The target was a DUF6630 domain-containing protein from Comamonadaceae.

Target sequence: MGWLERIGQLLGAKPPAQDGSTAPALAPERPSEPTLDDWHALCLAWGQALALDDTAELWSEVRQAIEQPALYLDRFADALVNRGMDEPEHVTPWLALLEGLQRRGQNVELDWKLGMDDAIWALQQLKTVQQAGVDLQVLAGSKALNHEALQEAGDCLRRQGLSLVSIDIDSDSYPLSVLETSAVAPLQALAQRVGGKLLTLHN

Starting minibinder sequence: QSAEERFEEELMELFEEYFEAVAELTEFFAKLMAEAGPEAGPRLAEAQEASLEAQQAEFAKELEKLIEKYDQ

Folding the sequences together gives this model.
């Protein structure tokens, strides 16, 4: 008797999809562009995951980037100039979300060329890490570099119920946040709906 | 402990991790839906379904690894 047959006997049922859908009722519609409701839901989820006290303001910043990118650019010009972004068409809601989290101490951006001391410093800047009281001393003295350093740091965080994530903007940097591991899958699903990439860093 | 007993122990651990992950996912979306109100409901339901499918895919992948470990 094979292992798959034993699994079936042990459980009495296979792990099925957990939805009430029994059949498609209509032909699939082609994907549409993200809606304001998609972006709003994503902001609410970030606010919940990070226990923000100003989620409505975060949403208003992202909404402004969508509806009034020139005003967004004027409002946050100093930060955007540092990114080489000086035209309204450079403004995206994904970038606005990233910037909003950075302003709130919930994202820190590291250059890709980094050592473990840089990773430890970045993690210590994050409010989620500060509030959880995470012990990072096990990472001290590690020789890991670049992406590998972040994977090792992510493993350390995972042992404590936390996940290291990158809000990927296709740059030579790692915009890092730390989340409770349980929040990662929901945020990844919502990010995917808006075409964003939220990447986990671990081995 | 026999190979069969080790396999069953690791299998039960894998299932416990999966069901815990599903329960946490469900709780996250329930809280979020309560705060967001009914207009956001369909978008959140779609995201919850996608999250569950990702958990199921991860479980299937880990299960395959476990089977391969003990099938050799």
């Amino acid at each position: 008797m094979g292992w798959l047959e034993r699994i079936g006997q042990l459980l009495g049922a296979k792990p099925p999809a957990q939805d009430g859908s029994t059949a498609p009722a209509l032909a699939p519609e082609r994907p549409s562009e993200p809606t304001l409701d998609d972006w709003h839901a994503l902001c609410l989820a970030w606010g919940q995951a990070l226990a923000l006290d100003d989620t409505a303001e975060l949403w208003s910043e992202v909404r402004q980037a969508i509806e009034q990118p020139a005003l967004y650019l004027d409002r946050f010009a100093d930060a955007l100039v540092n990114r080489g972004m000086d035209e309204p068409e450079h403004v995206t809601p994904w970038l606005a979300l990233l910037e909003g989290l950075q302003r709130r101490g919930q994202n820190v951006e590291l250059d890709w060329k980094l050592g473990m001391d840089d990773a430890i410093w970045a993690l210590q800047q994050l409010k989620t890490v500060q509030q959880a009281g995470v012990d990072l001393q096990v990472l001290a003295g590690s020789k890991a570099l670049n992406h590998e350093a972040l994977q090792e740091a992510g493993d350390c965080l995972r042992r404590q119920g936390l996940s290291l994530v990158s809000i990927d903007i296709d740059s030579d940097s790692y915009p890092l946040s730390v989340l409770e591991t349980s929040a990662v899958a929901p945020l990844q699903a919502l990010a995917q709906r808006v075409g964003g990439k939220l990447l986990t860093l671990h081995n | 402990q026999s190979a069969e007993e080790r396999f069953e122990e690791e299998l039960m651990e894998l299932f416990e991790e999966y069901f815990e992950a599903v329960a946490e996912l469900t709780e996250f979306f329930a809280k979020l839906m309560a705060e967001a109100g009914p207009e956001a409901g369909p978008r959140l339901a779609e995201a919850q379904e996608a999250s569950l499918e990702a958990q199921q895919a991860e479980f299937a992948k880990e299960l395959e690894k476990l089977i391969e470990k003990y099938d050799q």

Every structure here was predicted, and every effect on binding was computed from those models rather than measured.

## Candidate 1: F28W + K31Y

Following F28W + K31Y, the binder was predicted to bind far more weakly. In the binder's first helix, F28 had rested against target A45, Q48, A49, A183 and P186 and made a backbone hydrogen bond to Q48, which binder K31 only grazed. The variant could not be placed reliably on the target, so its contacts were unknown. Tryptophan may have been too bulky for the site, but the two changes were not tested separately. The starting design remained the current lead.

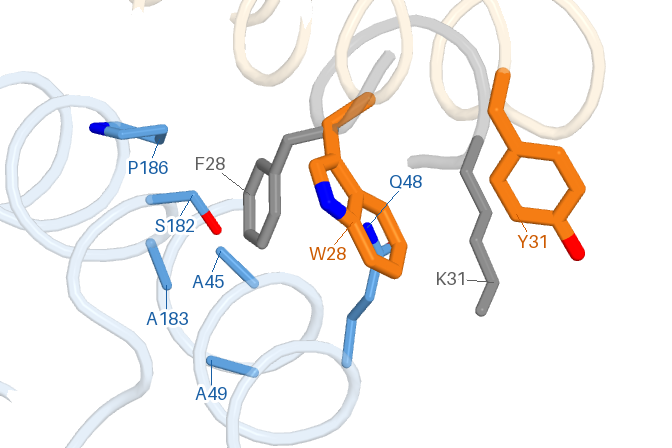
F28W + K31Y laid onto the earlier pose near target A45, Q48, A49 and P186, with old side chains gray, new ones orange and target residues blue. The close-ups each come from a single predicted structure, whose polar contacts are dashed; the text counts only contacts that most of the models share.

## Candidate 2: F7Y + Q55E

F7Y + Q55E left the design a weaker predicted binder, and was dropped. Binder F7, early in the first helix, had lain against the hydrophobic target residues W3 and I7, whereas tyrosine found no stable partner. Position 55, in the second helix, brushed target A185 both before and after. The binder also shifted, and its I67 lost contact with target L4. Either the added hydroxyl or the added charge could have been responsible.

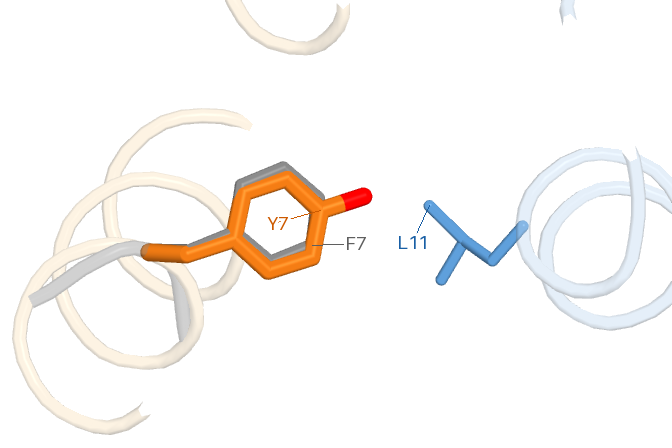
F7Y near target L11, with the old binder laid onto the new pose.

## Candidate 3: F7H + E49N

Here F7H + E49N kept predicted binding about steady. Histidine, like tyrosine, gave up the contacts with target W3 and I7, while position 49 in the second helix had no lasting contact in either form. Binder F28 also lost target A183, and binder I67 lost target L4. The packing of F7 therefore seemed dispensable, making its loss an incomplete explanation for candidate 2. The current lead was unchanged.

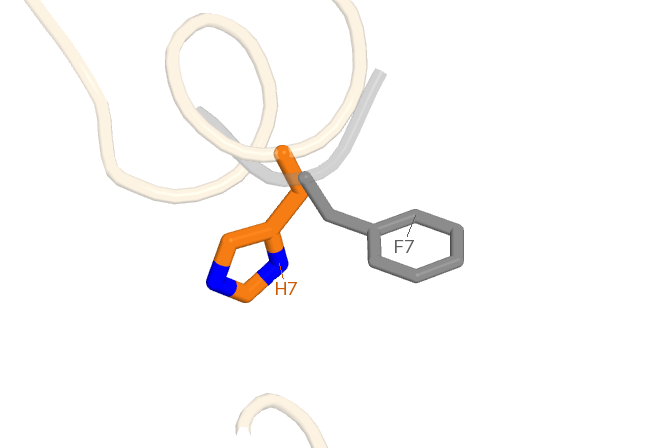
F7H, with the old binder laid onto the new pose and no target residue close enough to draw.

## Candidate 4: E46L + S51K

With E46L + S51K, the modelled binder appeared to bind less tightly. Two polar links from the second helix disappeared: the salt bridge from E46 to target R193, and the hydrogen bond from S51 to the backbone of target A185. The binder adopted a different pose, in which L46 had no stable partner and K51 merely skimmed target I7 and L10. A long lysine may not have fitted where serine had sat close to the target backbone, although it was not tested alone. Neither change was kept.

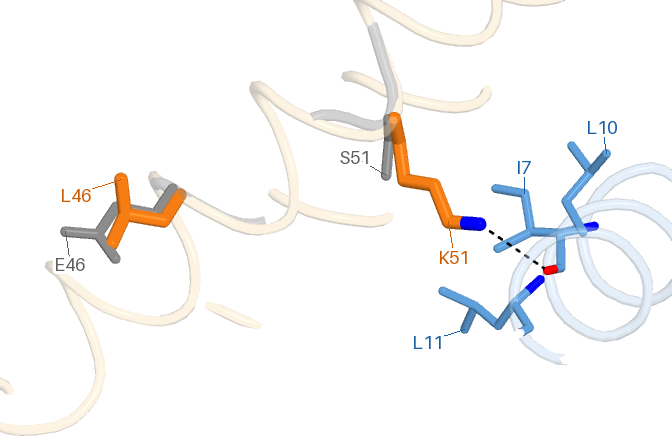
E46L + S51K with target I7, L10 and L11, the old binder laid onto the new pose.

## Candidate 5: R43I + L44F

When R43I + L44F was built into the binder, the target was predicted to find it a far tighter partner. In the second helix, R43 had formed a salt bridge with target D38, but had also held its positive charge near target R193. Isoleucine lay against target D37, D38, A41 and R193 without that charge. Binder L44 had reached only target A41, whereas phenylalanine also reached target L44 and L190.

Relief of repulsion and fuller hydrophobic packing probably outweighed the lost salt bridge, though the share of each change was unknown. The pose shifted, separating binder L25 from target P186 and binder I67 from target L4. This candidate became the current lead.

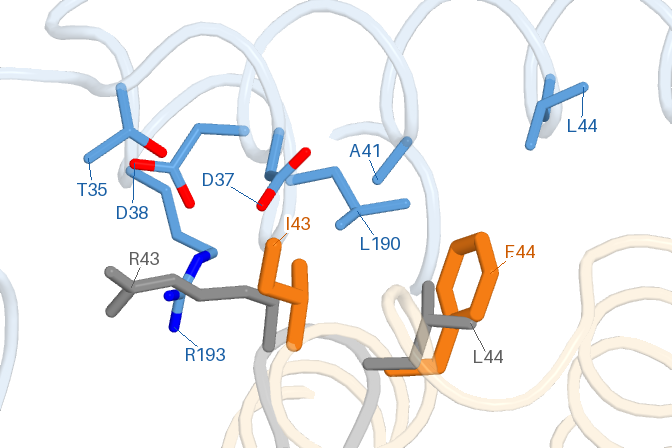
R43I + L44F among target D37, D38, A41, L44, L190 and R193.

## Candidate 6: A40L + Q56Y

For A40L + Q56Y, the computed verdict was a gain in binding. Neither of these second-helix positions had engaged the target consistently. Now L40 lay against target D37, H40 and A41, and Y56 met P16 in a target loop. Leucine reaches farther than alanine, and aromatic rings stack well on proline, so the pair plausibly helped by widening the interface. Both changes joined R43I + L44F in the current lead.

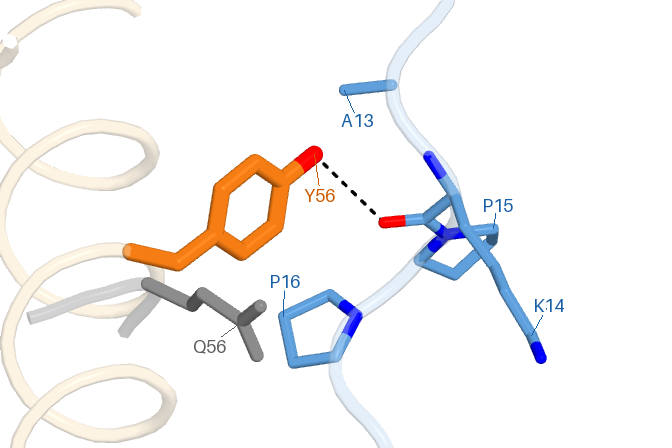
Q56Y beside target A13, K14, P15 and P16.

## Candidate 7: F19N + I67V

Following F19N + I67V, the binder was expected to bind about as strongly as the current lead. Position 19, in the first helix, had no regular partner before or after. Near the end of the second helix, I67 had touched target I7, and the smaller valine touched target W3 instead. One hydrophobic contact seemed to substitute for another, and the pair was not adopted.

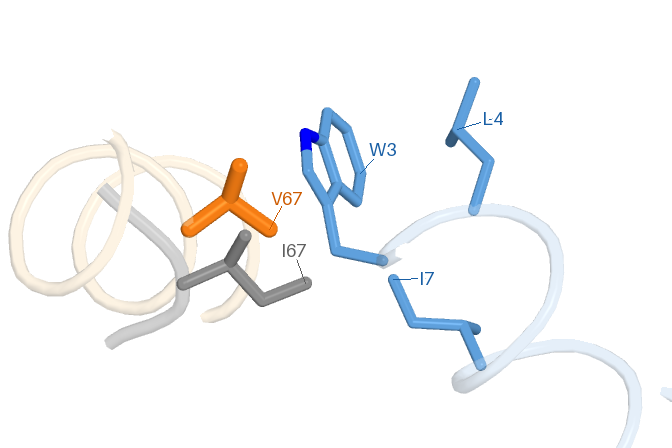
I67V near target W3, L4 and I7.

## Candidate 8: L32Y + E46K

L32Y + E46K left the design a far weaker binder in the prediction. In the first helix, L32 had nestled against target L44, A45 and Q48, with a backbone hydrogen bond to Q48. Tyrosine lost that bond and the contact with target L44, and bonded to the backbone of A45 instead. Nearby, binder F28 lost its hold on target A45 and Q48, although binder I43 gained contact with target A41.

The larger ring may have disturbed the packing shared by positions 28 and 32. However, E46K also replaced the salt bridge to target R193 with a glancing contact between like charges, so either change could have contributed. Both were discarded.

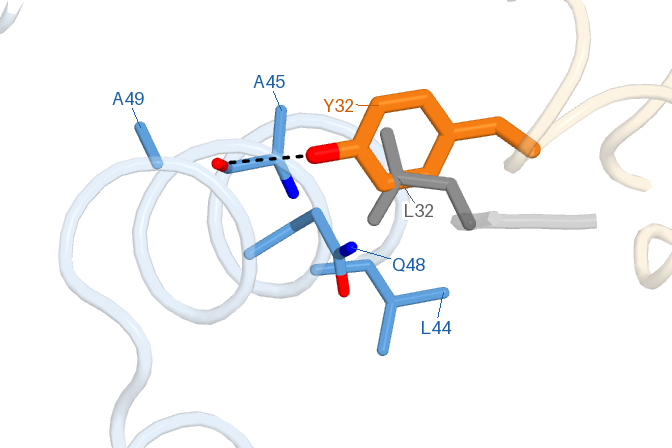
L32Y beside target L44, A45, Q48 and A49.

## Candidate 9: L11A + L52K

Here L11A + L52K held computed binding roughly level. Binder L11, in the first helix, had only grazed target I7, and alanine did the same, so there was apparently little to lose. Position 52, in the second helix, had no persistent contact as either residue. Binder Y56 slipped off target P16 without evident cost. The current lead stood.

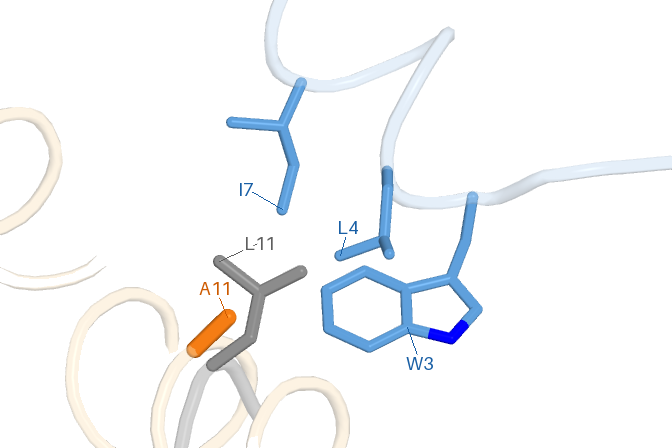
L11A near target W3, L4 and I7.

## Candidate 10: E46V + A57D

With E46V + A57D, the binder appeared in the model to bind about as tightly as before. Valine gave up the salt bridge and only brushed target R193, while position 57, farther along the second helix, lost a faint contact with target Q18. The salt bridge thus seemed optional, and its loss alone was unlikely to explain candidates 4 and 8. These changes were not carried forward.

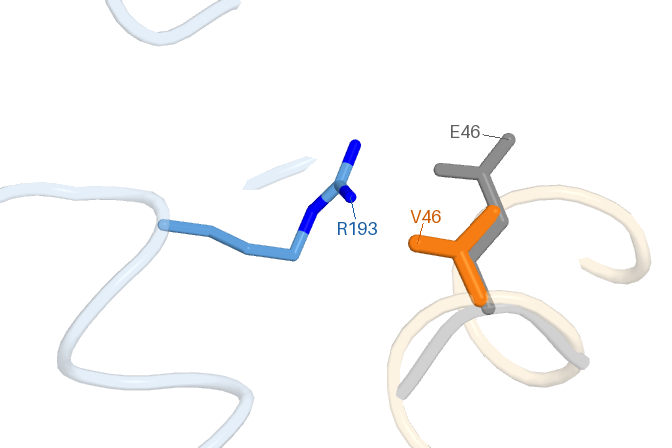
E46V beside target R193.

## Candidate 11: I67V + D71N

When I67V + D71N was introduced, the target was predicted to find the binder an essentially unchanged partner. Binder I67 had rested on target I7, and D71, in the terminal loop, had skimmed target W3. Neither replacement held a contact, which suggested that these two positions contributed little. The current lead was retained.

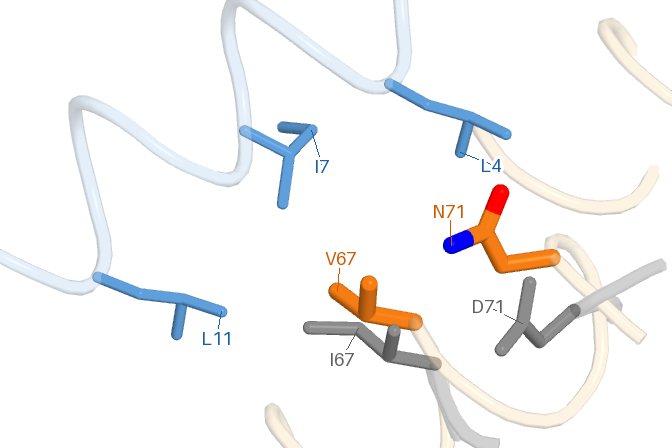
I67V + D71N with target L4, I7 and L11.

## Candidate 12: F15I + L25S

For F15I + L25S, the verdict on predicted binding was neutral. Both first-helix positions kept their partners despite shrinking: I15 still met target L11, and S25 still met target P186. Elsewhere, binder S51 lost its hydrogen bond to target A185, while binder Q55 settled against that residue. The larger side chains seemed unnecessary, but the smaller ones offered no advantage and were not kept.

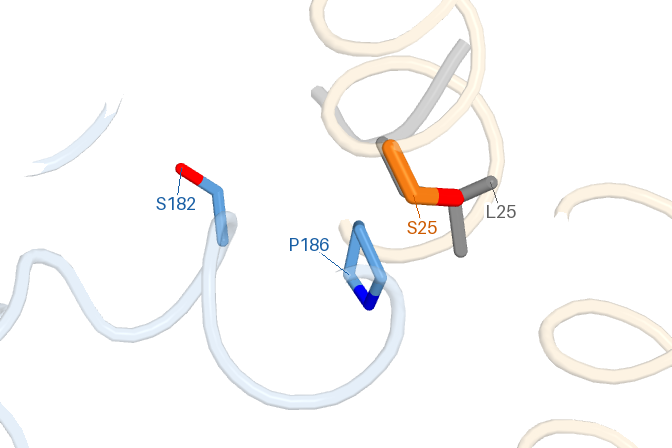
L25S beside target S182 and P186.

## Candidate 13: E8D + L52K

Following E8D + L52K, modelled binding was about as strong as before. In the first helix, E8 had scarcely reached target R6, whereas aspartate formed a salt bridge with it and also touched target L10. Binder K52 again found no partner, and Y56 again left target P16. Salt bridges often yield little when they compete with water, which may have applied here. The current lead stayed in place.

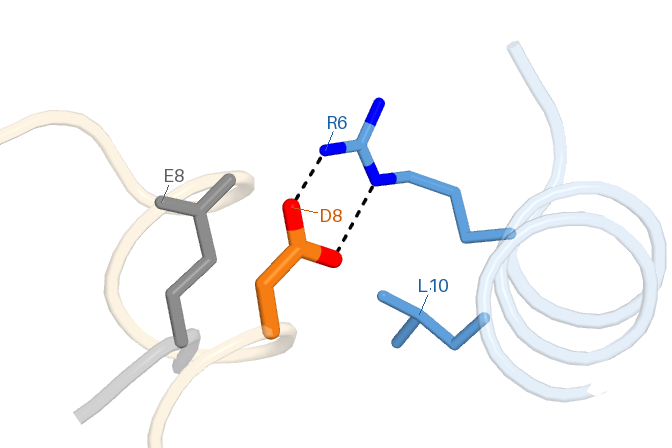
E8D near target R6 and L10.

## Candidate 14: E35I + E39R

E35I + E39R left the design an about equally good predicted binder. Early in the second helix, E39 had sat near the like-charged target D37, and arginine turned this into a salt bridge. Position 35, in the first helix, traded a light touch on target Q48 for one on target L44. Binder I43 gained target A41, but L32 lost its hydrogen bond to target Q48 and Y56 lost target P16. Gains and losses may have cancelled, and the pair was set aside.

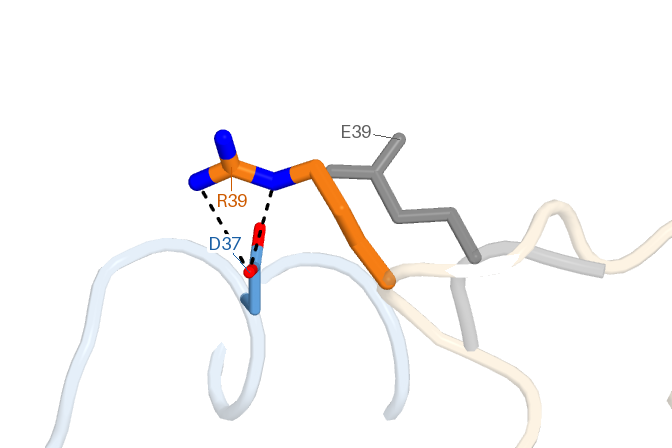
E39R beside target D37.

## Candidate 15: L32Y + A57S

Here L32Y + A57S lowered predicted binding sharply, and was rejected. Tyrosine still lay against target L44, A45 and Q48, but hydrogen-bonded to the backbone of L44 in place of the earlier bond to Q48. Binder F28 lost its own bond to target Q48 and its contact with A49. Target A41 lost binder L40 and gained I43, while S57 no longer reached target Q18.

Position 57 had already tolerated aspartate, and both candidates containing L32Y had fared badly and disturbed F28. Crowding by tyrosine was therefore the likeliest cause, although L32Y was never tested alone.

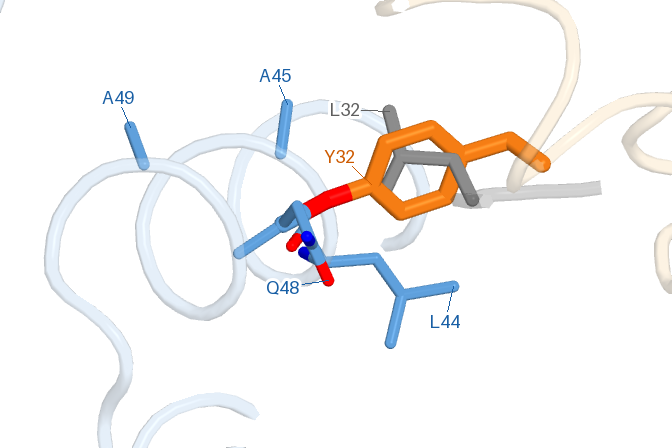
L32Y with target L44, A45, Q48 and A49.

## Candidate 16: F28L + E53A

With F28L + E53A, the binder was predicted to hold the target about as tightly as before. Leucine kept contact with target Q48 and P186 but not A45 or A49, and binder positions 28 and 32 both lost their backbone hydrogen bonds to Q48. In possible compensation, binder E24 gained a hydrogen bond to target S182, and S51 gained contact with target P186. Position 53, in the second helix, remained without a partner. Neither change was adopted.

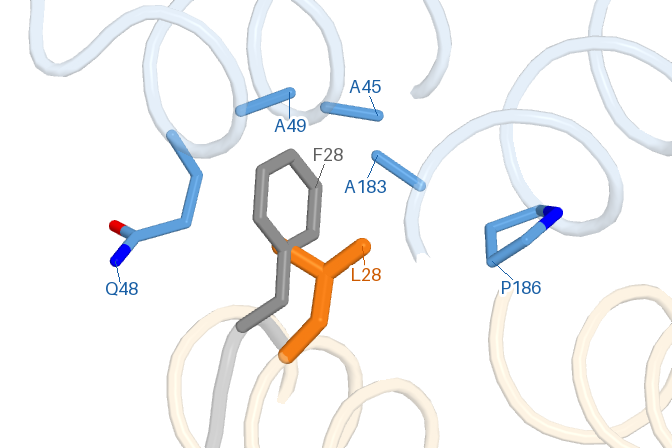
F28L among target A45, Q48, A49, A183 and P186.

## What the target favored

The best design was candidate 6, carrying A40L + R43I + L44F + Q56Y. Its interface was modelled with confidence, and it was predicted to bind far better than the start.

Final sequence: QSAEERFEEELMELFEEYFEAVAELTEFFAKLMAEAGPELGPIFAEAQEASLEAQYAEFAKELEKLIEKYDQ

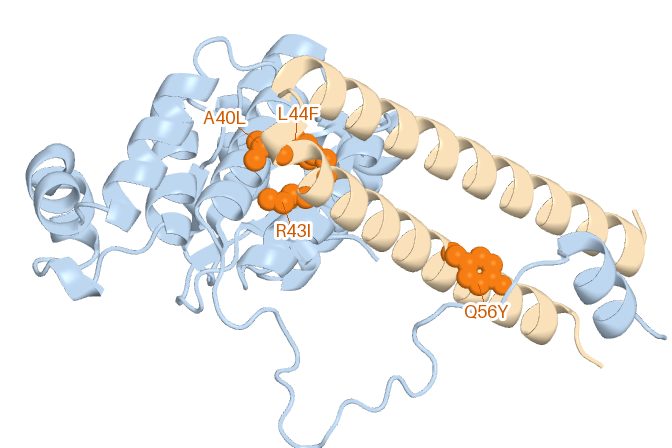
The whole final complex, with the target pale blue, the binder pale orange and the side chains of A40L + R43I + L44F + Q56Y as orange spheres.

Above all, the predictions favored hydrophobic side chains early in the binder's second helix. An uncharged, branched residue at 43 suited the space between target D38 and R193, together with an aromatic ring at 44 against target A41, L44 and L190. Leucine at 40 and tyrosine at 56 added more as a pair, although the contact of Y56 with target P16 was repeatedly lost without clear penalty.

In the first helix, the predictions favored leucine at 32 and phenylalanine or leucine at 28, facing the target surface around Q48. Serine at 51, close to target A185, also seemed worth keeping. Binder positions 11, 15, 25 and 67 accepted smaller residues, and candidates with new salt bridges at 8 or 39 brought no net gain.

The models argued most clearly against tyrosine at 32. They also disfavored F28W + K31Y strongly, and F7Y + Q55E and E46L + S51K less severely, without settling which change in each pair did the harm.